# A nanobody against a HEAT repeat protein

The target is a HEAT repeat domain-containing protein from a Chloroflexota bacterium.

Target sequence: MNSLIHAGMNIVLSQYEPENSDVEHRFIELLTFSSFDEIVELLDWIDARYWTEFPIWARNLIYRLTCLLEPQNIAIRDRAAMGLRSFGPDWDDEADRLETEAGRLRMNSKEIRYAH

Starting nanobody, numbered sequentially like the target: QVQLQESGGGLVQAGGSLRLSCAASGRITDDYVMGWFRQAPGKEREFVAAISWSGSRTNYADSVKGRFTISRDNAKNTVYLQMNSLKPEDTAVYYCAAADIEDRHGPFQYWGQGTQVTVSS

In silico complex, binder last:
């Protein structure tokens, strides 16, 4: 289990003690220094086990960082935009931007296709 | 609030070096992570490097590993990006960014205005 997933588990377990700021700070710090692959592993783990219990703020933070780390990745942008729209308007503008960029990236990849 | 001001950009020939600085002011605490991003014309802003307040953790984009070094001087509240072996593809506006690890809307909430780096071939 990578240390980021462990820190994510601690976020879920600490939800009933919001004054435990060390748990949140550790998660955010570890996330900020994690590789794209480690972060995607966490996202897959969340989807499989803790979807409804994982804090909205933390999931949206994860999506924002994955897009910053892989600026050409269409699939992660689609995934992030869907996730960011799950809750509240604070992230809707970012989701709109990601959908627009995913569309632009798709158009660039289609420029080479030929009709037969 | 936190204000970030980049400096040190300019025109340099391929293979050359530049050192960028980012002066931070305002409510900076030891809970901040500082970083550099860059944006070339027509591209998304992309991650370059990050450093913890203590300096004990760093991270680099694969495209700059071995060529760029991030460092900080906490007495001056300043972060540096030493860029060596510069290539034309490093041409971009370079942004300093800060992540307050106490803020759930991070990781990078604060951004400077940017400094232009142009690498001629």
């Amino acid at each position: 289990m990578n240390s980021l997933i462990h820190a994510g588990m601690n976020i879920v377990l600490s939800q009933y003690e919001p004054e435990n700021s060390d748990v949140e700070h550790r998660f955010i710090e570890l996330l900020t220094f994690s590789s794209f692959d480690e972060i995607v592993e966490l996202l897959d783990w969340i989807d499989a086990r803790y979807w409804t219990e994982f804090p909205i703020w933390a999931r949206n933070l994860i999506y924002r960082l994955t897009c910053l780390l892989e600026p050409q990745n269409i699939a992660i942008r689609d995934r992030a935009a869907m996730g960011l729209r799950s809750f509240g308007p604070d992230w809707d503008d970012e989701a709109d931007r990601l959908e627009t960029e995913a569309g632009r990236l798709r158009m660039n990849s289609k420029e080479i296709r030929y009709a037969h | 609030q936190v204000q970030l001001q980049e400096s040190g950009g300019g025109l340099v020939q391929a293979g050359g070096s530049l050192r960028l600085s980012c002066a931070a002011s305002g409510r900076i605490t030891d809970d901040y992570v500082m970083g550099w991003f860059r944006q070339a014309p027509g591209k998304e802003r992309e991650f370059v490097a990050a450093i913890s307040w203590s300096g004990s953790r760093t991270n680099y984009a694969d495209s700059v590993k071995g060529r760029f070094t991030i460092s900080r001087d906490n007495a001056k509240n300043t972060v540096y990006l030493q860029m060596n072996s510069l290539k034309p593809e490093d041409t971009a506006v370079y942004y300093c960014a800060a992540a307050d690890i106490e803020d759930r809307h991070g990781p990078f909430q604060y951004w400077g205005q940017g400094t232009q780096v142009t690498v001629s071939s």

Every structure and every verdict on binding here comes from computation, not from experiment.

## R104Y

Let's begin in CDR3 with R104Y, which underperforms the starting design, our reference, in silico. The nanobody's Arg104 forms a salt bridge with target Glu24 and rests against target Trp57. Tyrosine has no positive charge to offer, which may explain why this mutant cannot be placed reliably.

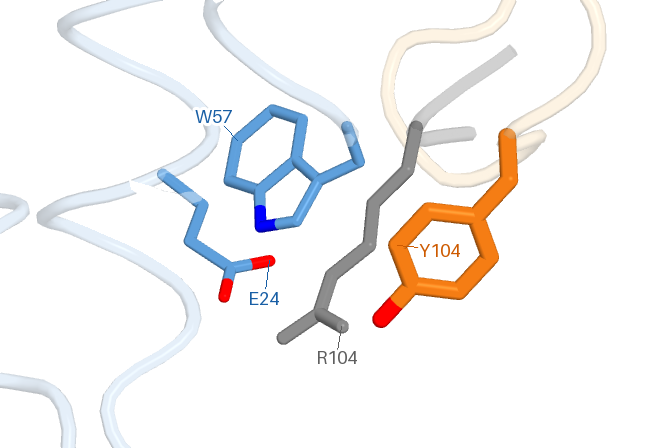
R104Y laid onto the earlier pose near target Glu24 and Trp57, with the old side chain gray, the new one orange and target residues blue. These views use one predicted model apiece and draw its polar contacts as dashes; the text counts only contacts that most of the models share.

## S52L and R57H

Now two CDR2 swaps, S52L and R57H, and the mutant is predicted to bind more weakly. Both original residues lie against target Phe33. Histidine could ease the repulsion between our Arg57 and target Arg26, while leucine might crowd Phe33, but the pose becomes too uncertain to tell.

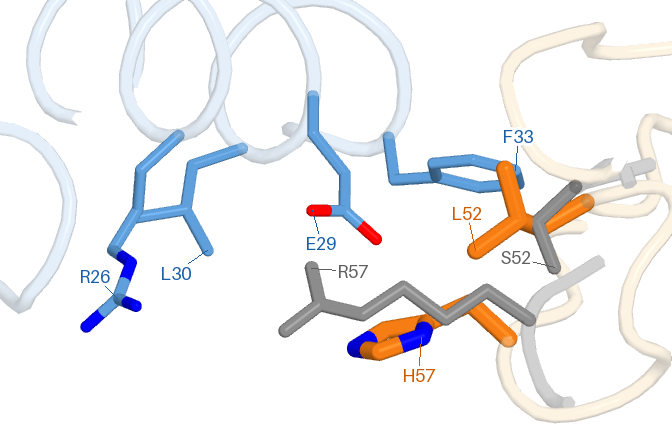
S52L and R57H with target Arg26, Glu29, Leu30 and Phe33.

## N59R, I101M and F108M

Combining N59R in CDR2 with I101M and F108M in CDR3 is inferior by the score. In the reference, Asn59 meets target Phe33, Ile101 meets target Ile28 and Glu29, and Phe108 touches target Thr32 while its backbone hydrogen-bonds to target Arg64. The mutant has no dependable pose, and we can't single out a culprit.

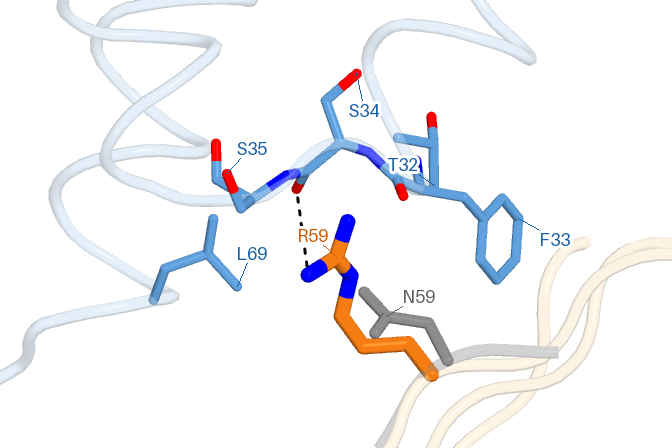
N59R with target Thr32, Phe33, Ser34, Ser35 and Leu69.

## A99L

A99L, in CDR3, outperforms the reference in silico. Alanine makes no lasting contact, and leucine only grazes target Ile28 and Thr32. But look at the neighbors: our Pro107 gains target Arg64 and Leu68, while our Val33 and Phe108 let go of Thr32. Perhaps the extra bulk reseats the loop against the target's helix. This mutant becomes the reference.

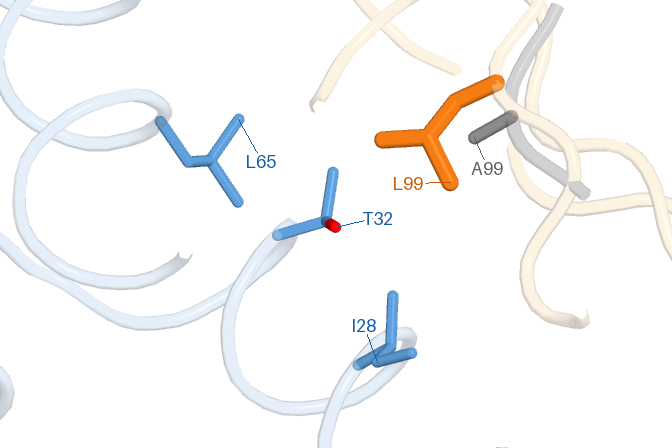
A99L with target Ile28, Thr32 and Leu65.

## R57Y

With R57Y alone, predicted binding is far weaker. You might expect that removing a positive charge near target Arg26 would help, and that a ring would suit target Phe33. Yet no trustworthy pose emerges. Arginine's long, flexible chain may fit beside Phe33 in a way tyrosine cannot.

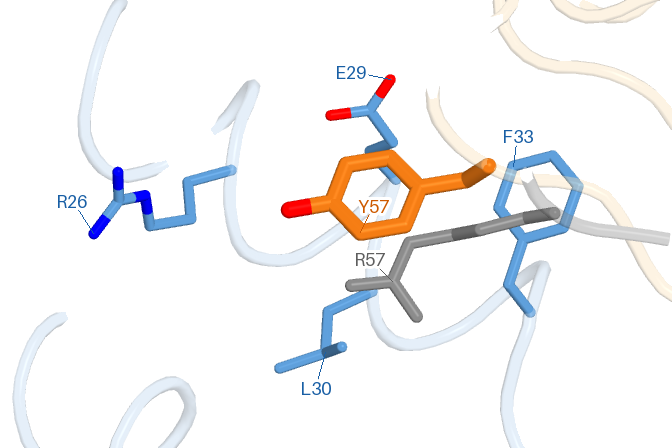
R57Y with target Arg26, Glu29, Leu30 and Phe33.

## E102Q and H105Y

The CDR3 pair E102Q and H105Y is superior by the score. Glutamine lies against target His25 just as glutamate did, minus the charge. Tyrosine merely brushes target Arg64, where histidine made a backbone hydrogen bond. These contacts don't explain the gain, and both swaps enter the reference together.

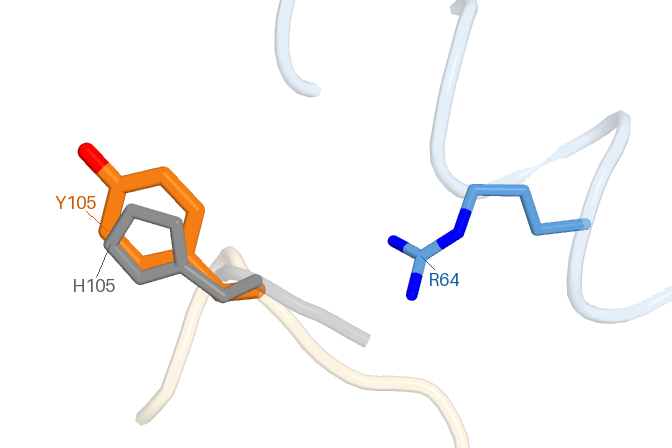
H105Y with target Arg64.

## P107L

Staying in CDR3, P107L underperforms by a wide margin in silico. Leucine touches the same target residues as proline: Leu61, Arg64, Leu65 and Leu68. Elsewhere, our Ala50 loses target Phe33 and our Phe108 loses Leu65. Leucine suits such an oily patch chemically, so the trouble may lie in how the surrounding nanobody accommodates it.

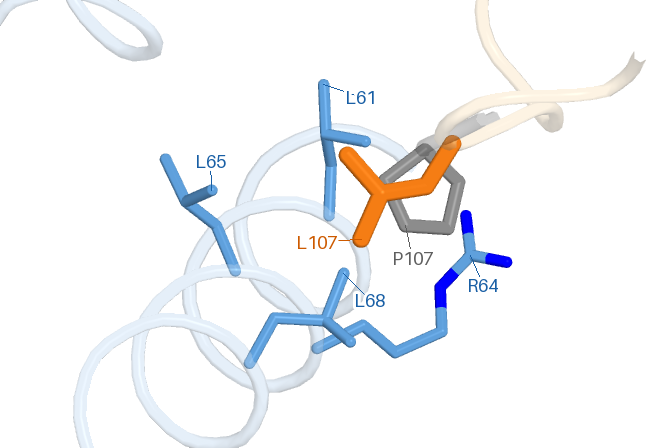
P107L with target Leu61, Arg64, Leu65 and Leu68.

## Y105E

Y105E leaves the score essentially level, so we keep tyrosine. Glancing contact with target Arg64 becomes a backbone hydrogen bond. Histidine made that bond too, and since it doesn't use the side chain, this position may be fairly tolerant.

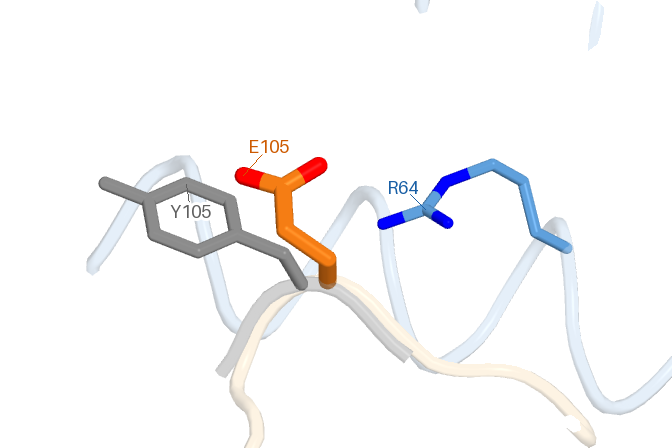
Y105E with target Arg64.

## G106P

Next door, G106P is predicted to bind much more weakly. Glycine only skims target Arg64, yet with proline the complex has no reliable arrangement. Glycine permits backbone angles that proline forbids, and CDR3 probably needs that freedom here.

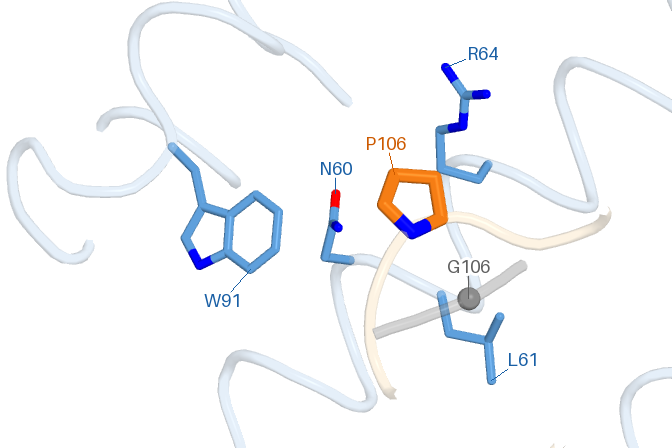
G106P with target Asn60, Leu61, Arg64 and Trp91.

## D30E, I101L and P107L

Take D30E in CDR1 with I101L and P107L in CDR3, and the mutant is predicted to bind more tightly. Glu30 just reaches target His25, where aspartate had no steady partner. Leu101 keeps isoleucine's contacts with target His25, Ile28 and Glu29. Leu107 holds target Arg64, Leu65 and Leu68 but drops Leu61. Our Phe108 loses Leu65, and framework Glu46 gains a hydrogen bond to target Gln72.

Remember that P107L did badly alone. Its effect seems to depend on its companions, though we can't say which. All three swaps join the reference.

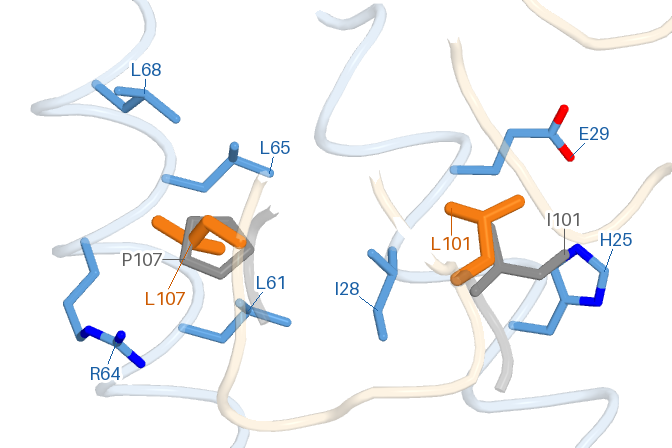
I101L and P107L with target His25, Ile28, Glu29, Leu61, Arg64, Leu65 and Leu68.

## S52D and N59Q

Back in CDR2, S52D with N59Q is far inferior by the score. Both positions still touch target Phe33, but Asp52 puts a negative charge near target Glu29. Gln59 shifts asparagine's hydrogen bond from the backbone of target Thr32 to that of Ser34. Our Leu99 gains Thr32, while our Glu46 loses its bond to target Gln72. Repulsion is a plausible cause, though neither swap is isolated.

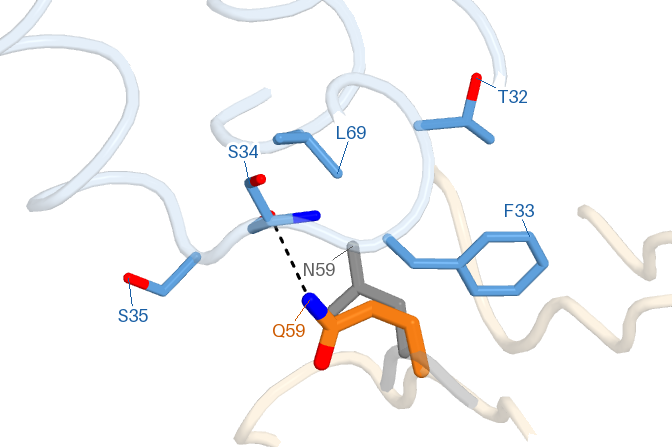
N59Q with target Thr32, Phe33, Ser34, Ser35 and Leu69.

## S52G and L101I

S52G with L101I falls far behind the reference in silico. Glycine removes a side chain that meets target Phe33, and isoleucine changes the branching against target His25, Ile28 and Glu29. The pose is unresolved. Isoleucine served earlier designs, but it also accompanied Leu107 when that swap faltered, so either change could matter.

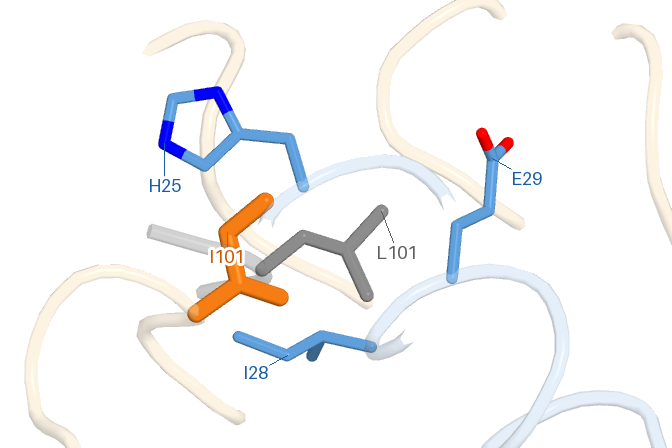
L101I with target His25, Ile28 and Glu29.

## T29N

In CDR1, T29N makes no appreciable difference to predicted binding. Neither small polar residue keeps in touch with the target, which likely explains it. The reference stands.

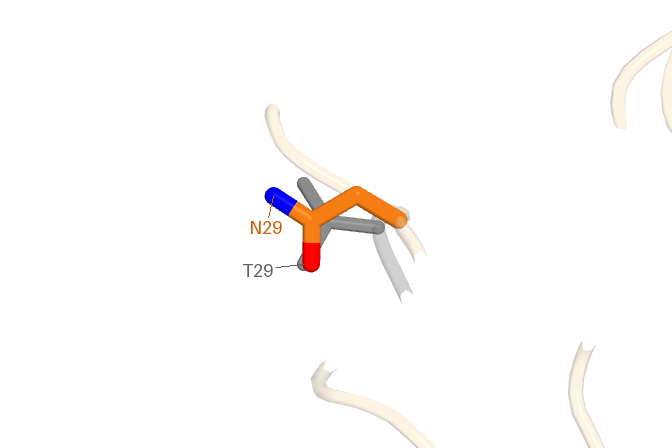
T29N, with no target residue close enough to draw.

## I51D

For I51D in CDR2, the prediction is much weaker binding. Isoleucine hardly reaches target Phe33, yet aspartate leaves the pose in doubt. This position usually faces into a nanobody's core, where a buried charge could unsettle the loop.

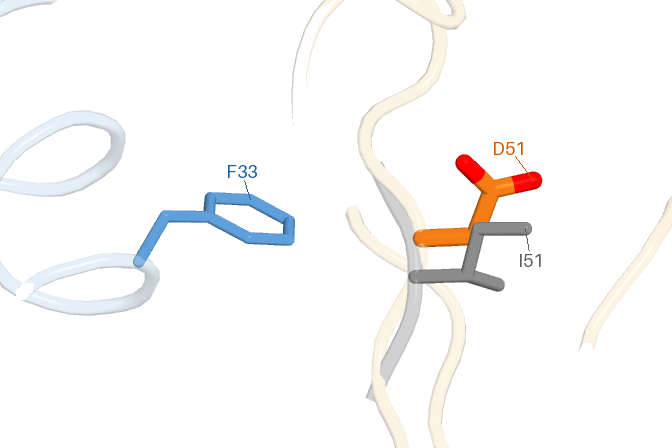
I51D with target Phe33.

## R57V and L107W

Together, R57V in CDR2 and L107W in CDR3 underperform badly in silico. Valine still meets target Phe33. Tryptophan hydrogen-bonds to target Thr32 and covers Leu61, Leu65 and Leu68, but gives up Arg64. Our Phe47 and Asn59 gain hydrogen bonds to the target's backbone. Against that, our Tyr105 loses target Trp57 and Arg64, and our Glu46 loses target Gln72. The large ring may be shifting the whole interface.

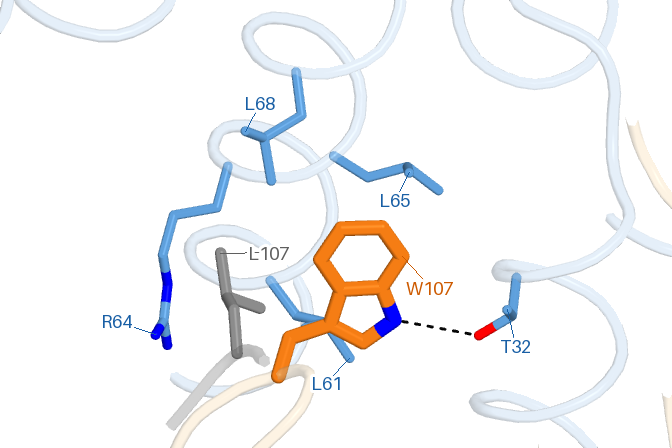
L107W with target Thr32, Leu61, Arg64, Leu65 and Leu68.

## L107W

By itself, L107W is inferior by the score, though less severely. Again tryptophan bonds to target Thr32 and abandons Arg64, with the same hydrogen bonds gained and lost elsewhere; our Phe108 also leaves target Leu68. New bonds apparently don't repay the disruption. The comparison also suggests that R57V added harm of its own.

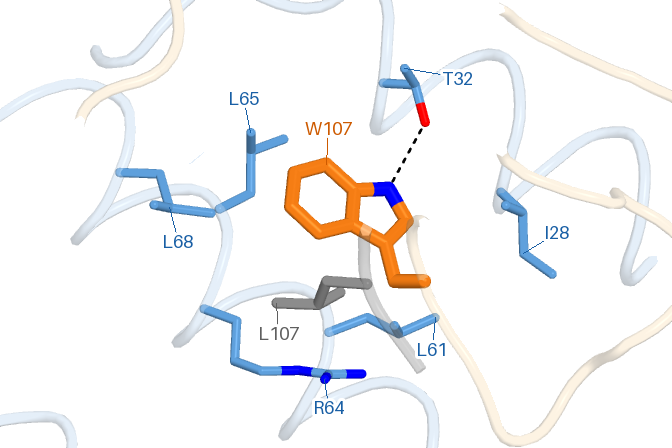
L107W with target Ile28, Thr32, Leu61, Arg64, Leu65 and Leu68.

## E30T, L101S and R104F

The mutant carrying E30T in CDR1 and L101S and R104F in CDR3 is predicted to bind far more weakly. Glu30 only brushes target His25, but serine strips away the bulk that covers target His25, Ile28 and Glu29, and phenylalanine cannot form the salt bridge to target Glu24. No credible pose remains, and the blame can't be divided.

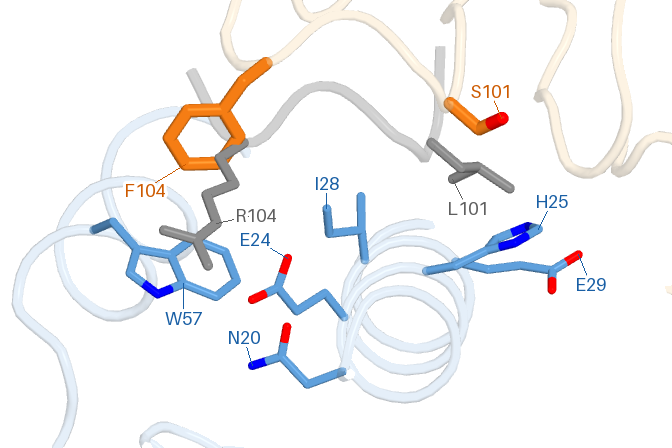
L101S and R104F laid onto the earlier pose near target Glu24, His25, Ile28, Glu29 and Trp57.

## The resulting design

The best design carries D30E, A99L, I101L, E102Q, H105Y and P107L. It is far superior to the start by the score, although its modelled interface is only moderately confident.

Final sequence: QVQLQESGGGLVQAGGSLRLSCAASGRITEDYVMGWFRQAPGKEREFVAAISWSGSRTNYADSVKGRFTISRDNAKNTVYLQMNSLKPEDTAVYYCAALDLQDRYGLFQYWGQGTQVTVSS

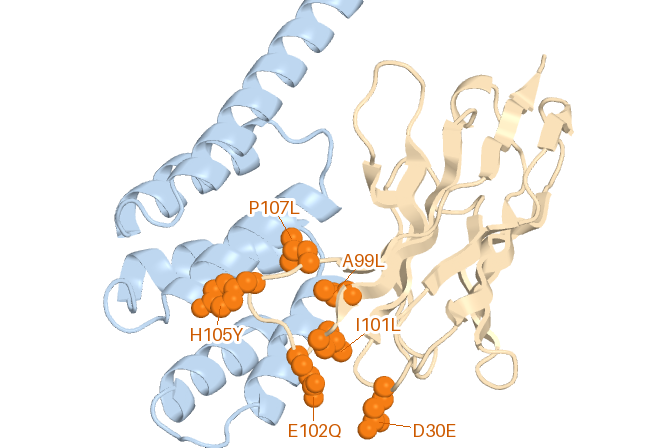
The final complex, with the target pale blue, the nanobody pale orange and the changed side chains as orange spheres.

## What this target wants

So what do the predictions favor? Around target Phe33, they favor the original nanobody residues: Val33, Ala50, small polar Ser52, long Arg57, and Asn59 bonding to the backbone of target Thr32. Every mutant that altered CDR2 lost ground.

In CDR3, they favor medium-sized hydrophobic side chains: Leu99 at the edge of the contact, Leu101 over target His25, Ile28 and Glu29, and Leu107 against target Arg64, Leu65 and Leu68, the last only with its companion swaps. The nanobody's Arg104 supplies a positive charge for target Glu24, and Gly106 appears to supply flexibility. Our Tyr105 lies on target Trp57 and Trp91 and bonds through its backbone to Arg64, though glutamate did about as well in an earlier design.

The nanobody's Phe37, Phe47 and Phe108 cover target Leu68 and Leu69. Polar contacts complete the rim: our Asp31 with target His25, our Glu46 with target Gln72, and our Glu44 with the target's own Arg104, despite nearby target Glu101.

On the nanobody, the predictions discourage aromatic replacements at 57 and 104, proline at 106, tryptophan at 107, and acidic residues at 51 and probably 52. And they favor judging swaps in context, since one that loses alone can belong to a winning combination.